# Interface mutations in a nanobody modelled against MORN repeat-containing protein 5

The nanobody covers a patch of strands and adjoining loops on MORN repeat-containing protein 5 from *Emiliania huxleyi*. The strands present arginines, a histidine and hydrophobic side chains, while the loops add aspartates, an alanine and a tryptophan. All structures and outcomes here are computed, and none reflects a measured affinity.

Target sequence: GERNEAGEAEGRGVCRYPDGAVYDGEWKADKKEGRGVYRFADGVVDSCFYKQSAPVGEGVRWLADGQRAWRLRNWHRVEEISLEEARQTAERLGLPLPSPLPGA

Starting nanobody: EVQLVESGGGLVQAGGSLRLSCAASGFTSRMYVDYWYRQAPGKQRVVVASINREGSTYYSNSVKGRFTISRDNAKNTVYLQMNSLKPEDTAVYYCAREESYGGNLRDHWGQGTQVTVSS

The predicted pose of the binder on its target:
């Protein structure tokens, strides 16, 4: 991924974690910052904003079965929504859509 | 073995208060959110309130200002203080933990505790 002058992750990048999760998104000074997609090893996918590596604000979670989704706020599950509403929500918020979607 | 055990439900008059407790044991995950859900007769189970490990909270609009979720880390216990109770708050209340463990996202549920608010 991209690096700043201190050699820290900066800009767009992908990190594969030892437990099988993958973050693909924006970085600032080695921290997740901005927009990103977090894929869990079991196939659940979150698309949300990050600040200092913490998921913040509104986001969308697609469940591993490819049939259910949730609206998130600060990583809290707040409302189950349809797949179409999940896509529309991510688009309205300017969040990346995962590719591929779970279950696809 | 992980467990969530709810307590504190009961019968209360409208306008009254109850405090629910959820004792957690056996969990080691670094990342989780604790929830209170409720299920009224004939209705789907819905989120009431939640709190993450760092203390960030969320409340559904129907309970904001009346209910408070909190955590006592020393006792591994999450509380729901329910004030100004209304008959429409009548439901089975469930404690749940959603955690990231081993790269997977997992839900754990308690057995539920009945809250009945009489007019």
């Amino acid at each position: 991924g991209e690096r700043n002058e201190a050699g820290e992750a900066e800009g767009r990048g992908v990190c594969r974690y030892p437990d099988g999760a993958v973050y693909d998104g924006e970085w600032k000074a080695d921290k997740k910052e901005g927009r990103g997609v977090y894929r869990f090893a079991d196939g659940v996918v979150d698309s949300c904003f990050y600040k200092q590596s913490a998921p913040v604000g509104e986001g969308v979670r697609w469940l591993a079965d490819g049939q259910r989704a949730w609206r998130l706020r600060n990583w809290h599950r707040v409302e189950e929504i349809s797949l179409e509403e999940a896509r529309q929500t991510a688009e309205r918020l300017g969040l990346p859509l995962p590719s591929p979607l779970p279950g696809a | 073995e992980v467990q969530l055990v709810e307590s504190g439900g009961g019968l209360v008059q409208a306008g009254g208060s109850l405090r629910l407790s959820c004792a957690a044991s056996g969990f080691t995950s670094r990342m989780y959110v604790d929830y209170w859900y409720r299920q009224a007769p004939g209705k789907q189970r819905v989120v009431v309130a939640s709190i993450n490990r760092e203390g960030s909270t969320y409340y559904s609009n129907s309970v904001k200002g009346r209910f408070t979720i909190s955590r006592d880390n020393a006792k591994n216990t999450v509380y729901l203080q329910m004030n100004s109770l209304k008959p429409e708050d009548t439901a089975v209340y469930y404690c749940a933990r959603e955690e990231s463990y081993g790269g997977n996202l997992r839900d754990h549920w308690g057995q539920g505790t009945q809250v009945t608010v009489s007019s």

Residues are numbered sequentially along each chain, without an antibody numbering scheme. In the starting model, the nanobody's CDR1 and CDR2 meet the target stretch from W75 to V78. CDR3 reaches target F40, A41, D42, V44 and R61, as well as W75 and R77. Each step mutates the working design, meaning the best variant so far, and is compared with it.

## CDR1, CDR2 and the strand around target R77

Step 1 combines Y35W in CDR1 with N52Q in CDR2. Binder Y35 lies against target R77 and hydrogen-bonds to its backbone, whereas N52 only grazes target N74 and H76. The variant is predicted to bind far worse and is set aside. It has no reliable placement on the target. The larger indole may not fit where tyrosine makes its bond, but the effects of the two mutations cannot be separated.

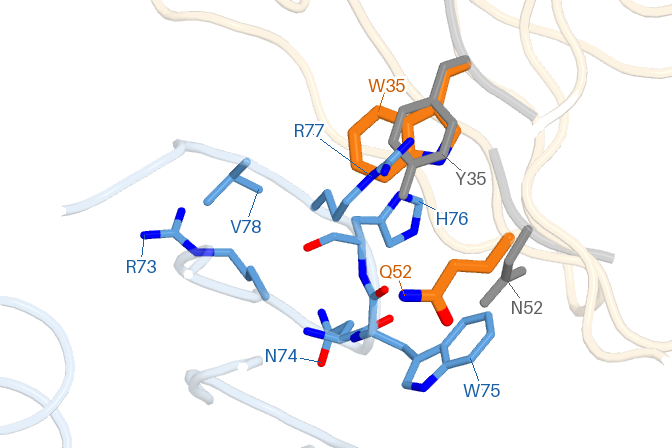
Y35W and N52Q laid onto the earlier design's pose near target R73 to V78, with old side chains in gray, new ones in orange and target residues in blue. Only one of the repeated predictions is pictured each time, with dashes for its possible hydrogen bonds; a bond that most other predictions lack is treated as absent in the text.

## CDR3, the target loops and the surroundings of W75

Step 2 makes L105W in CDR3. The leucine sits among target F40, V44, R61 and W75, with its backbone hydrogen-bonded to target D42. Predicted binding is far worse, so leucine stays. The model settles on no dependable arrangement, possibly because tryptophan is too large for the space between these residues.

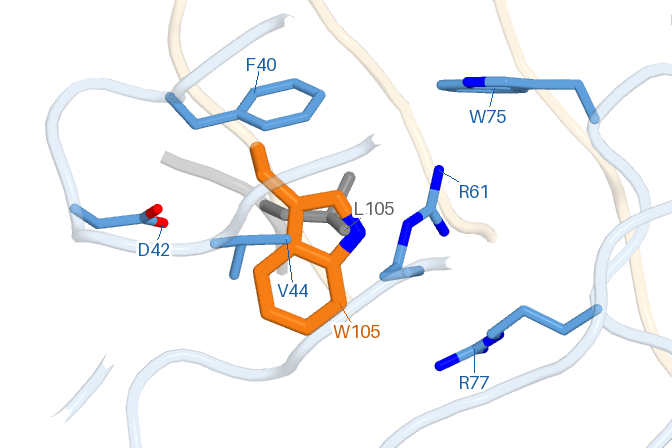
L105W with target F40, D42, V44, R61, W75 and R77.

Step 3, N104S, shortens an asparagine that rests on target D42 and hydrogen-bonds to its backbone. The variant is predicted to bind about as well as the working design and is not adopted. Serine still contacts D42 but lacks the hydrogen bond, which suggests that this bond contributes little.

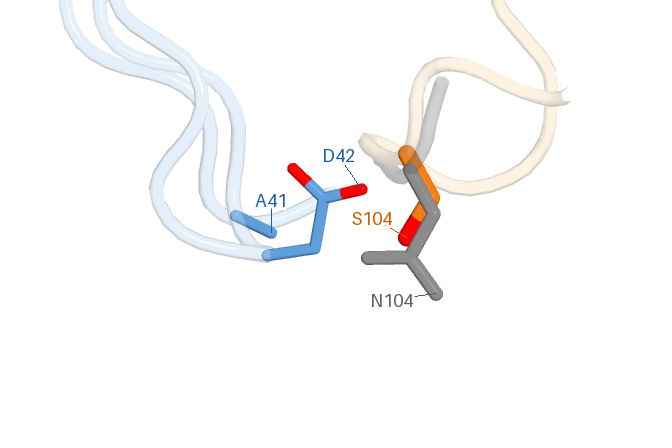
N104S beside target A41 and D42.

In step 4, Y32W enlarges a CDR1 residue in marginal contact with target W75. Predicted binding is essentially unchanged, and tyrosine is retained. The new ring is just as peripheral, so its extra surface probably goes unused.

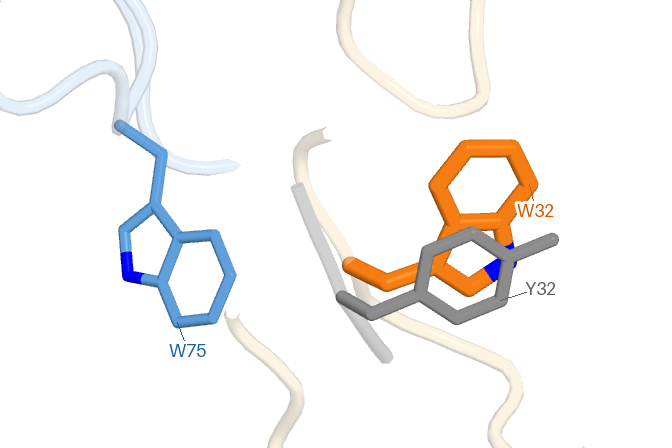
Y32W beside target W75.

Step 5 introduces E98W in CDR3, where the glutamate forms salt bridges with target R61 and R77 and lies against the latter. This variant is predicted to bind far worse and is dropped. Its position on the target is uncertain. A likely cause is that tryptophan removes a negative charge suited to the arginines while adding considerable bulk.

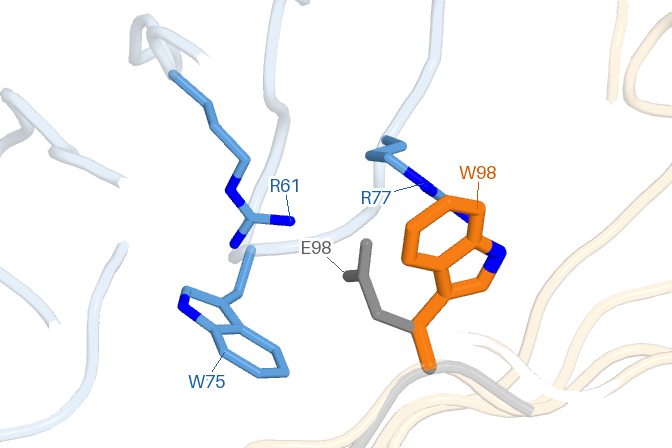
E98W laid onto the earlier design's pose, with target R61, W75 and R77.

Step 6, G103L, adds a side chain where the binder's backbone hydrogen-bonds to the backbone of target A41. The prediction is for far worse binding, and glycine remains. No trustworthy complex emerges. Glycine allows close approaches and backbone angles that are difficult for leucine, and the pairing with A41 may depend on either.

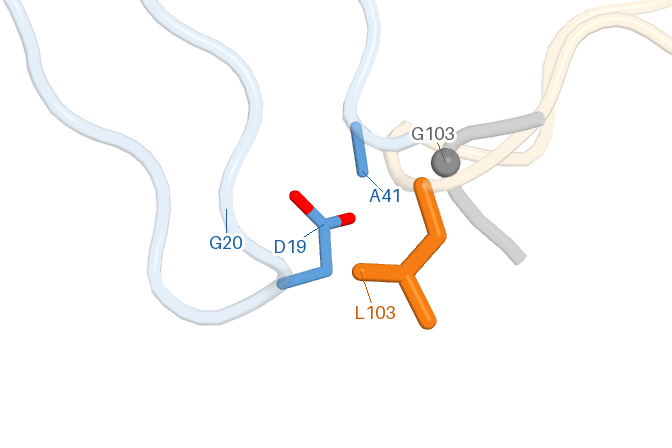
G103L with target D19, G20 and A41.

Step 7 pairs G102R with N104R. Binder G102 lies at the fringe of target D19, and N104 contacts target D42 and bonds to its backbone. The double mutant is predicted to bind better and becomes the working design. R104 rests against target A41 and D42 without the asparagine's hydrogen bond, and R102 still only skims D19. Elsewhere, the backbone of binder S56 loses its bond to target H76. Positive charge near the aspartates may help, although no salt bridge appears and neither mutation can be credited alone.

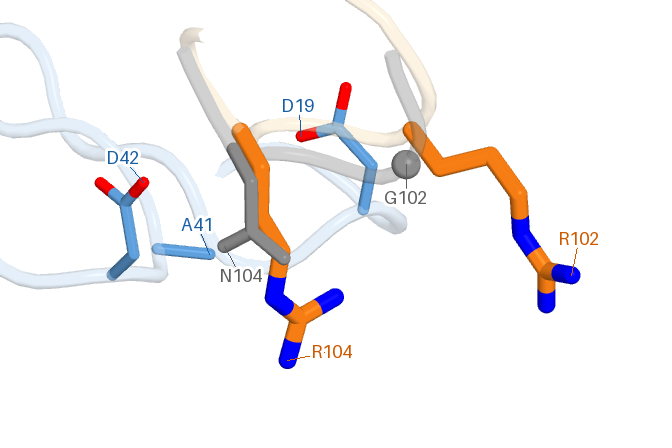
G102R and N104R with target D19, A41 and D42.

Step 8 makes M31I at a CDR1 position that leans on target W75. Predicted binding is better, and isoleucine is carried forward with both arginines. I31 also contacts W75, and the bond from binder S56 to target H76 returns. A branched, less flexible side chain may settle against the indole at a lower entropic cost, though the contacts at position 31 do not themselves explain the gain.

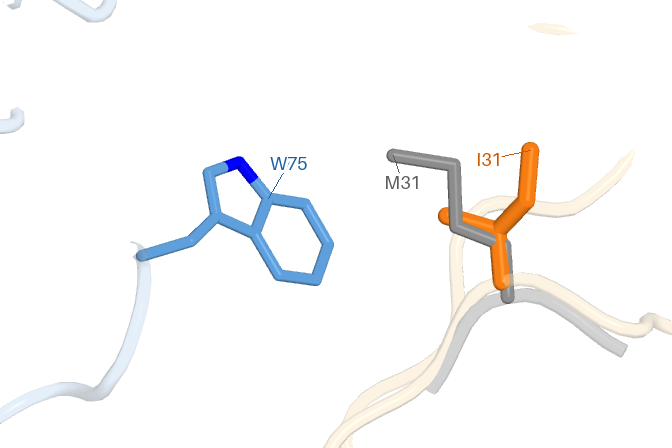
M31I beside target W75.

## Around target H76 and the nearby arginines

Step 9 tests I51Y in CDR2, where the isoleucine makes only glancing contact with target H76. The variant is predicted to bind far worse and is discarded. Tyrosine engages H76 no more closely, but binder V33 loses its contact with that histidine while N52 gains one. This position commonly faces into the nanobody fold, so a larger residue may distort the binding face indirectly.

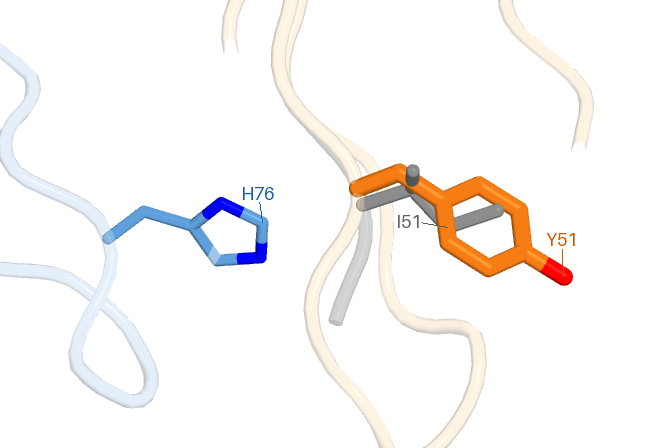
I51Y beside target H76.

Step 10, E98T, returns to the glutamate that pairs with target R61 and R77. With threonine the design is predicted to bind worse, so glutamate is kept. T98 hydrogen-bonds to R77, but the salt bridges are gone. Binder S100 now contacts target W75, and binder R106 forms a salt bridge with target D42. Both replacements at position 98 point to a preference for negative charge, and the small, polar threonine may cost less than tryptophan because it preserves a link to R77.

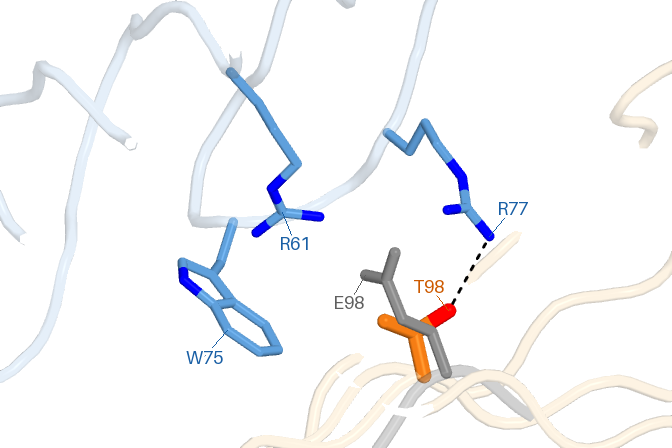
E98T with target R61, W75 and R77.

Step 11 introduces Y58N in CDR2, replacing a ring that lies against target H76 and V78. This variant is predicted to bind better and takes over as the working design. N58 gives up V78 but contacts target R73 and H76, hydrogen-bonding to the R73 backbone and to H76. Binder Y37 gains contact with target W70, while the bond from binder S56 to H76 is lost again. The compact amide appears to satisfy polar groups that the tyrosine did not engage.

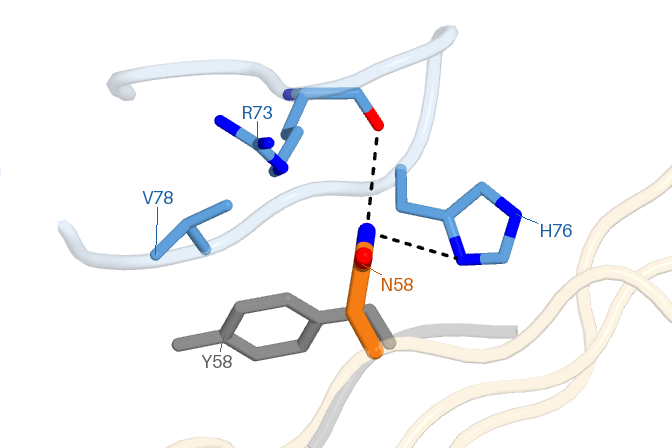
Y58N with target R73, H76 and V78.

## The patch at target F40 and V44

Step 12 makes L105F, exchanging the leucine amid target F40, V44, R61 and W75 for another hydrophobic residue. Predicted binding is far worse, and the mutation is rejected. Phenylalanine keeps F40, V44, R61 and the backbone bond to target D42, but no longer meets W75. Binder R104 also loses contact with D42, and N58 loses its bond to the target R73 backbone. Together with L105W, this suggests that the site selects for shape as well as hydrophobicity, and that a rigid ring shifts the wider interface.

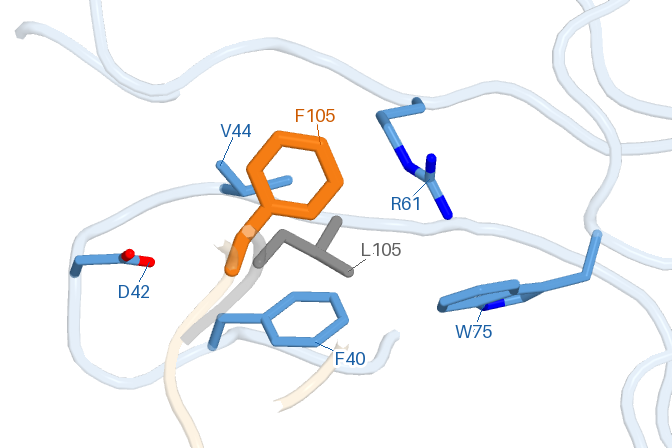
L105F with target F40, D42, V44, R61 and W75.

Step 13, L105R, puts a charged side chain in place of the same leucine. The variant is predicted to bind far worse, leaving the working design as it is. R105 contacts target F40 and V44 and forms a salt bridge with D42, but its charge lies close to target R61 and R77. Binder E98 gains contact with target W75, whereas binder N58 and G103 lose their bonds to the target backbone and R104 parts from D42. Repulsion probably adds to a problem shared by all the replacements here, each of which is larger than leucine.

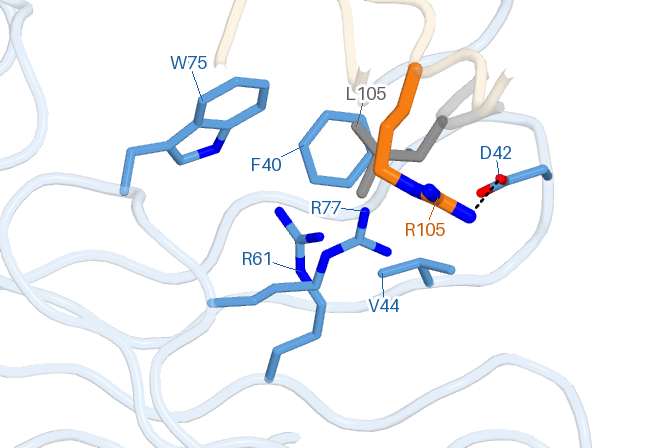
L105R with target F40, D42, V44, R61, W75 and R77.

## The CDR1 face and the CDR3 tip

Step 14 makes Y35L, removing the ring that lies along target R77 and the hydroxyl available to bond with its backbone. The design is predicted to bind far worse, and tyrosine stays. Leucine makes no persistent contact with the target. Binder Y37 and V47 separate from target W70, and N58 loses its bond to the target R73 backbone, although I31 picks up target P55. Tyrosine's reach and hydroxyl may hold this face in register, an interpretation that also fits the earlier variant containing Y35W.

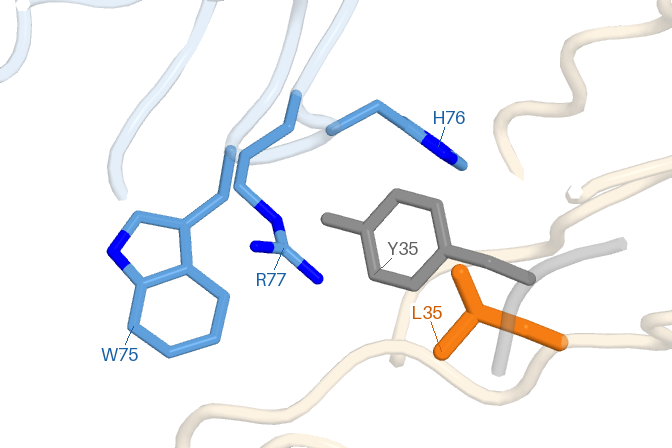
Y35L with target W75, H76 and R77.

In step 15, R104G removes a side chain that rests on target D42. Predicted binding is about the same, and arginine remains in the working design. Glycine only brushes target F40 and D42. The backbone bond from binder G103 to target D19 disappears, as does the contact of L105 with target V44. As with N104S, the side chain at this position seems to matter little. That hints at a role for R102 in step 7, but G102R is never tested alone.

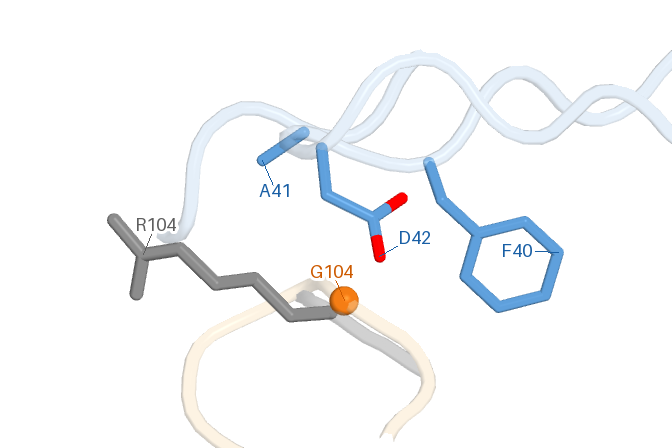
R104G with target F40, A41 and D42.

Step 16 combines R102E and R104V, changing the arginines at the edge of target D19 and against target D42, respectively. The pair is predicted to bind far worse and is not kept. The nanobody cannot be placed with confidence. Since losing R104 alone is tolerated, a glutamate near the acidic D19 is a plausible cause, but the branched valine could also strain the loop.

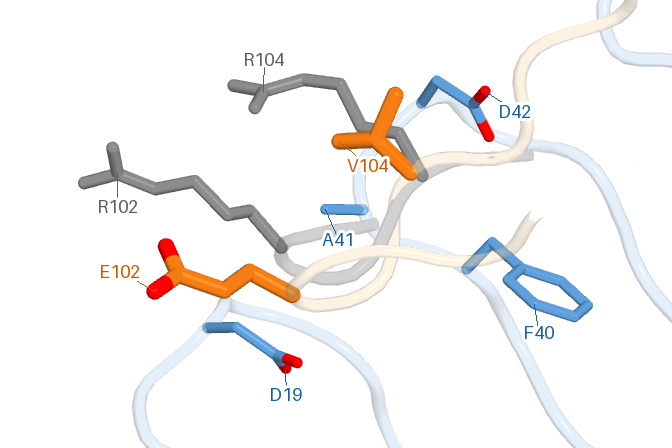
R102E and R104V laid onto the earlier design's pose, with target D19, F40, A41 and D42.

Step 17 introduces V33Q in CDR1, where the valine nestles against target W75 and H76. The variant is predicted to bind far worse, so valine is retained. No reliable binding geometry is found. A longer, polar side chain probably fits poorly in a close contact with these rings.

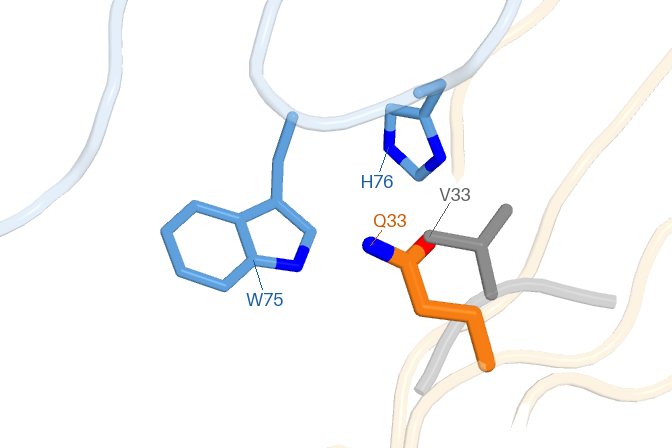
V33Q with target W75 and H76.

## The whole interface

The best design in the series is the one from step 11, carrying M31I, Y58N, G102R and N104R. It is predicted to bind far better than the starting nanobody, and its interface is modelled with moderate confidence.

Final nanobody: EVQLVESGGGLVQAGGSLRLSCAASGFTSRIYVDYWYRQAPGKQRVVVASINREGSTNYSNSVKGRFTISRDNAKNTVYLQMNSLKPEDTAVYYCAREESYRGRLRDHWGQGTQVTVSS

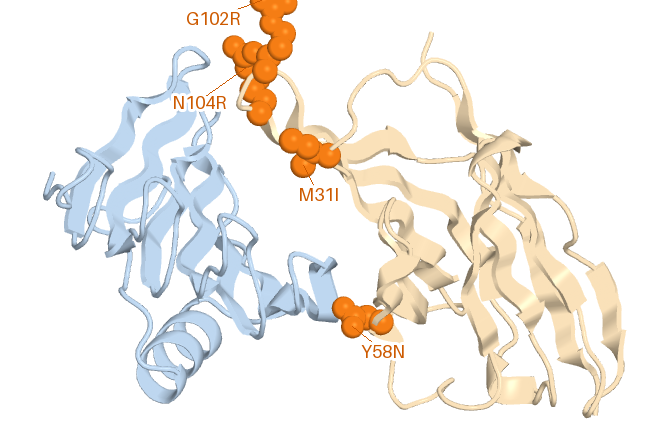
The final complex, with the target in pale blue, the binder in pale orange and side chains that differ from the start as orange spheres.

In CDR3, the predictions favor leucine at position 105, fitted among target F40, V44, R61 and W75, and glutamate at 98, facing target R61 and R77. They also favor glycine at 103, where the backbone pairs with target A41. Arginines at 102 and 104 are favored as a pair near the acidic loops, although 104 also tolerates small residues.

Along the target stretch from R73 to R77, the preferred binder residues are branched hydrophobics at 31 and 33, tyrosine at 35 and a short, hydrogen-bonding amide at 58. The model also places binder Y37 and V47 against target W70, S50 in a hydrogen bond with H76, and D107 in a salt bridge with R77, but these positions are untested.

The predictions argue against aromatic or positive side chains at binder position 105, removal of the charge at 98, a long polar residue at 33 and loss of the tyrosine at 35. They likewise disfavor added bulk at 51 or 103, and the combination of an acid at 102 with valine at 104. Overall, they favor side chains that match the local shape, charge and hydrogen-bonding groups of this target over those that merely offer more surface.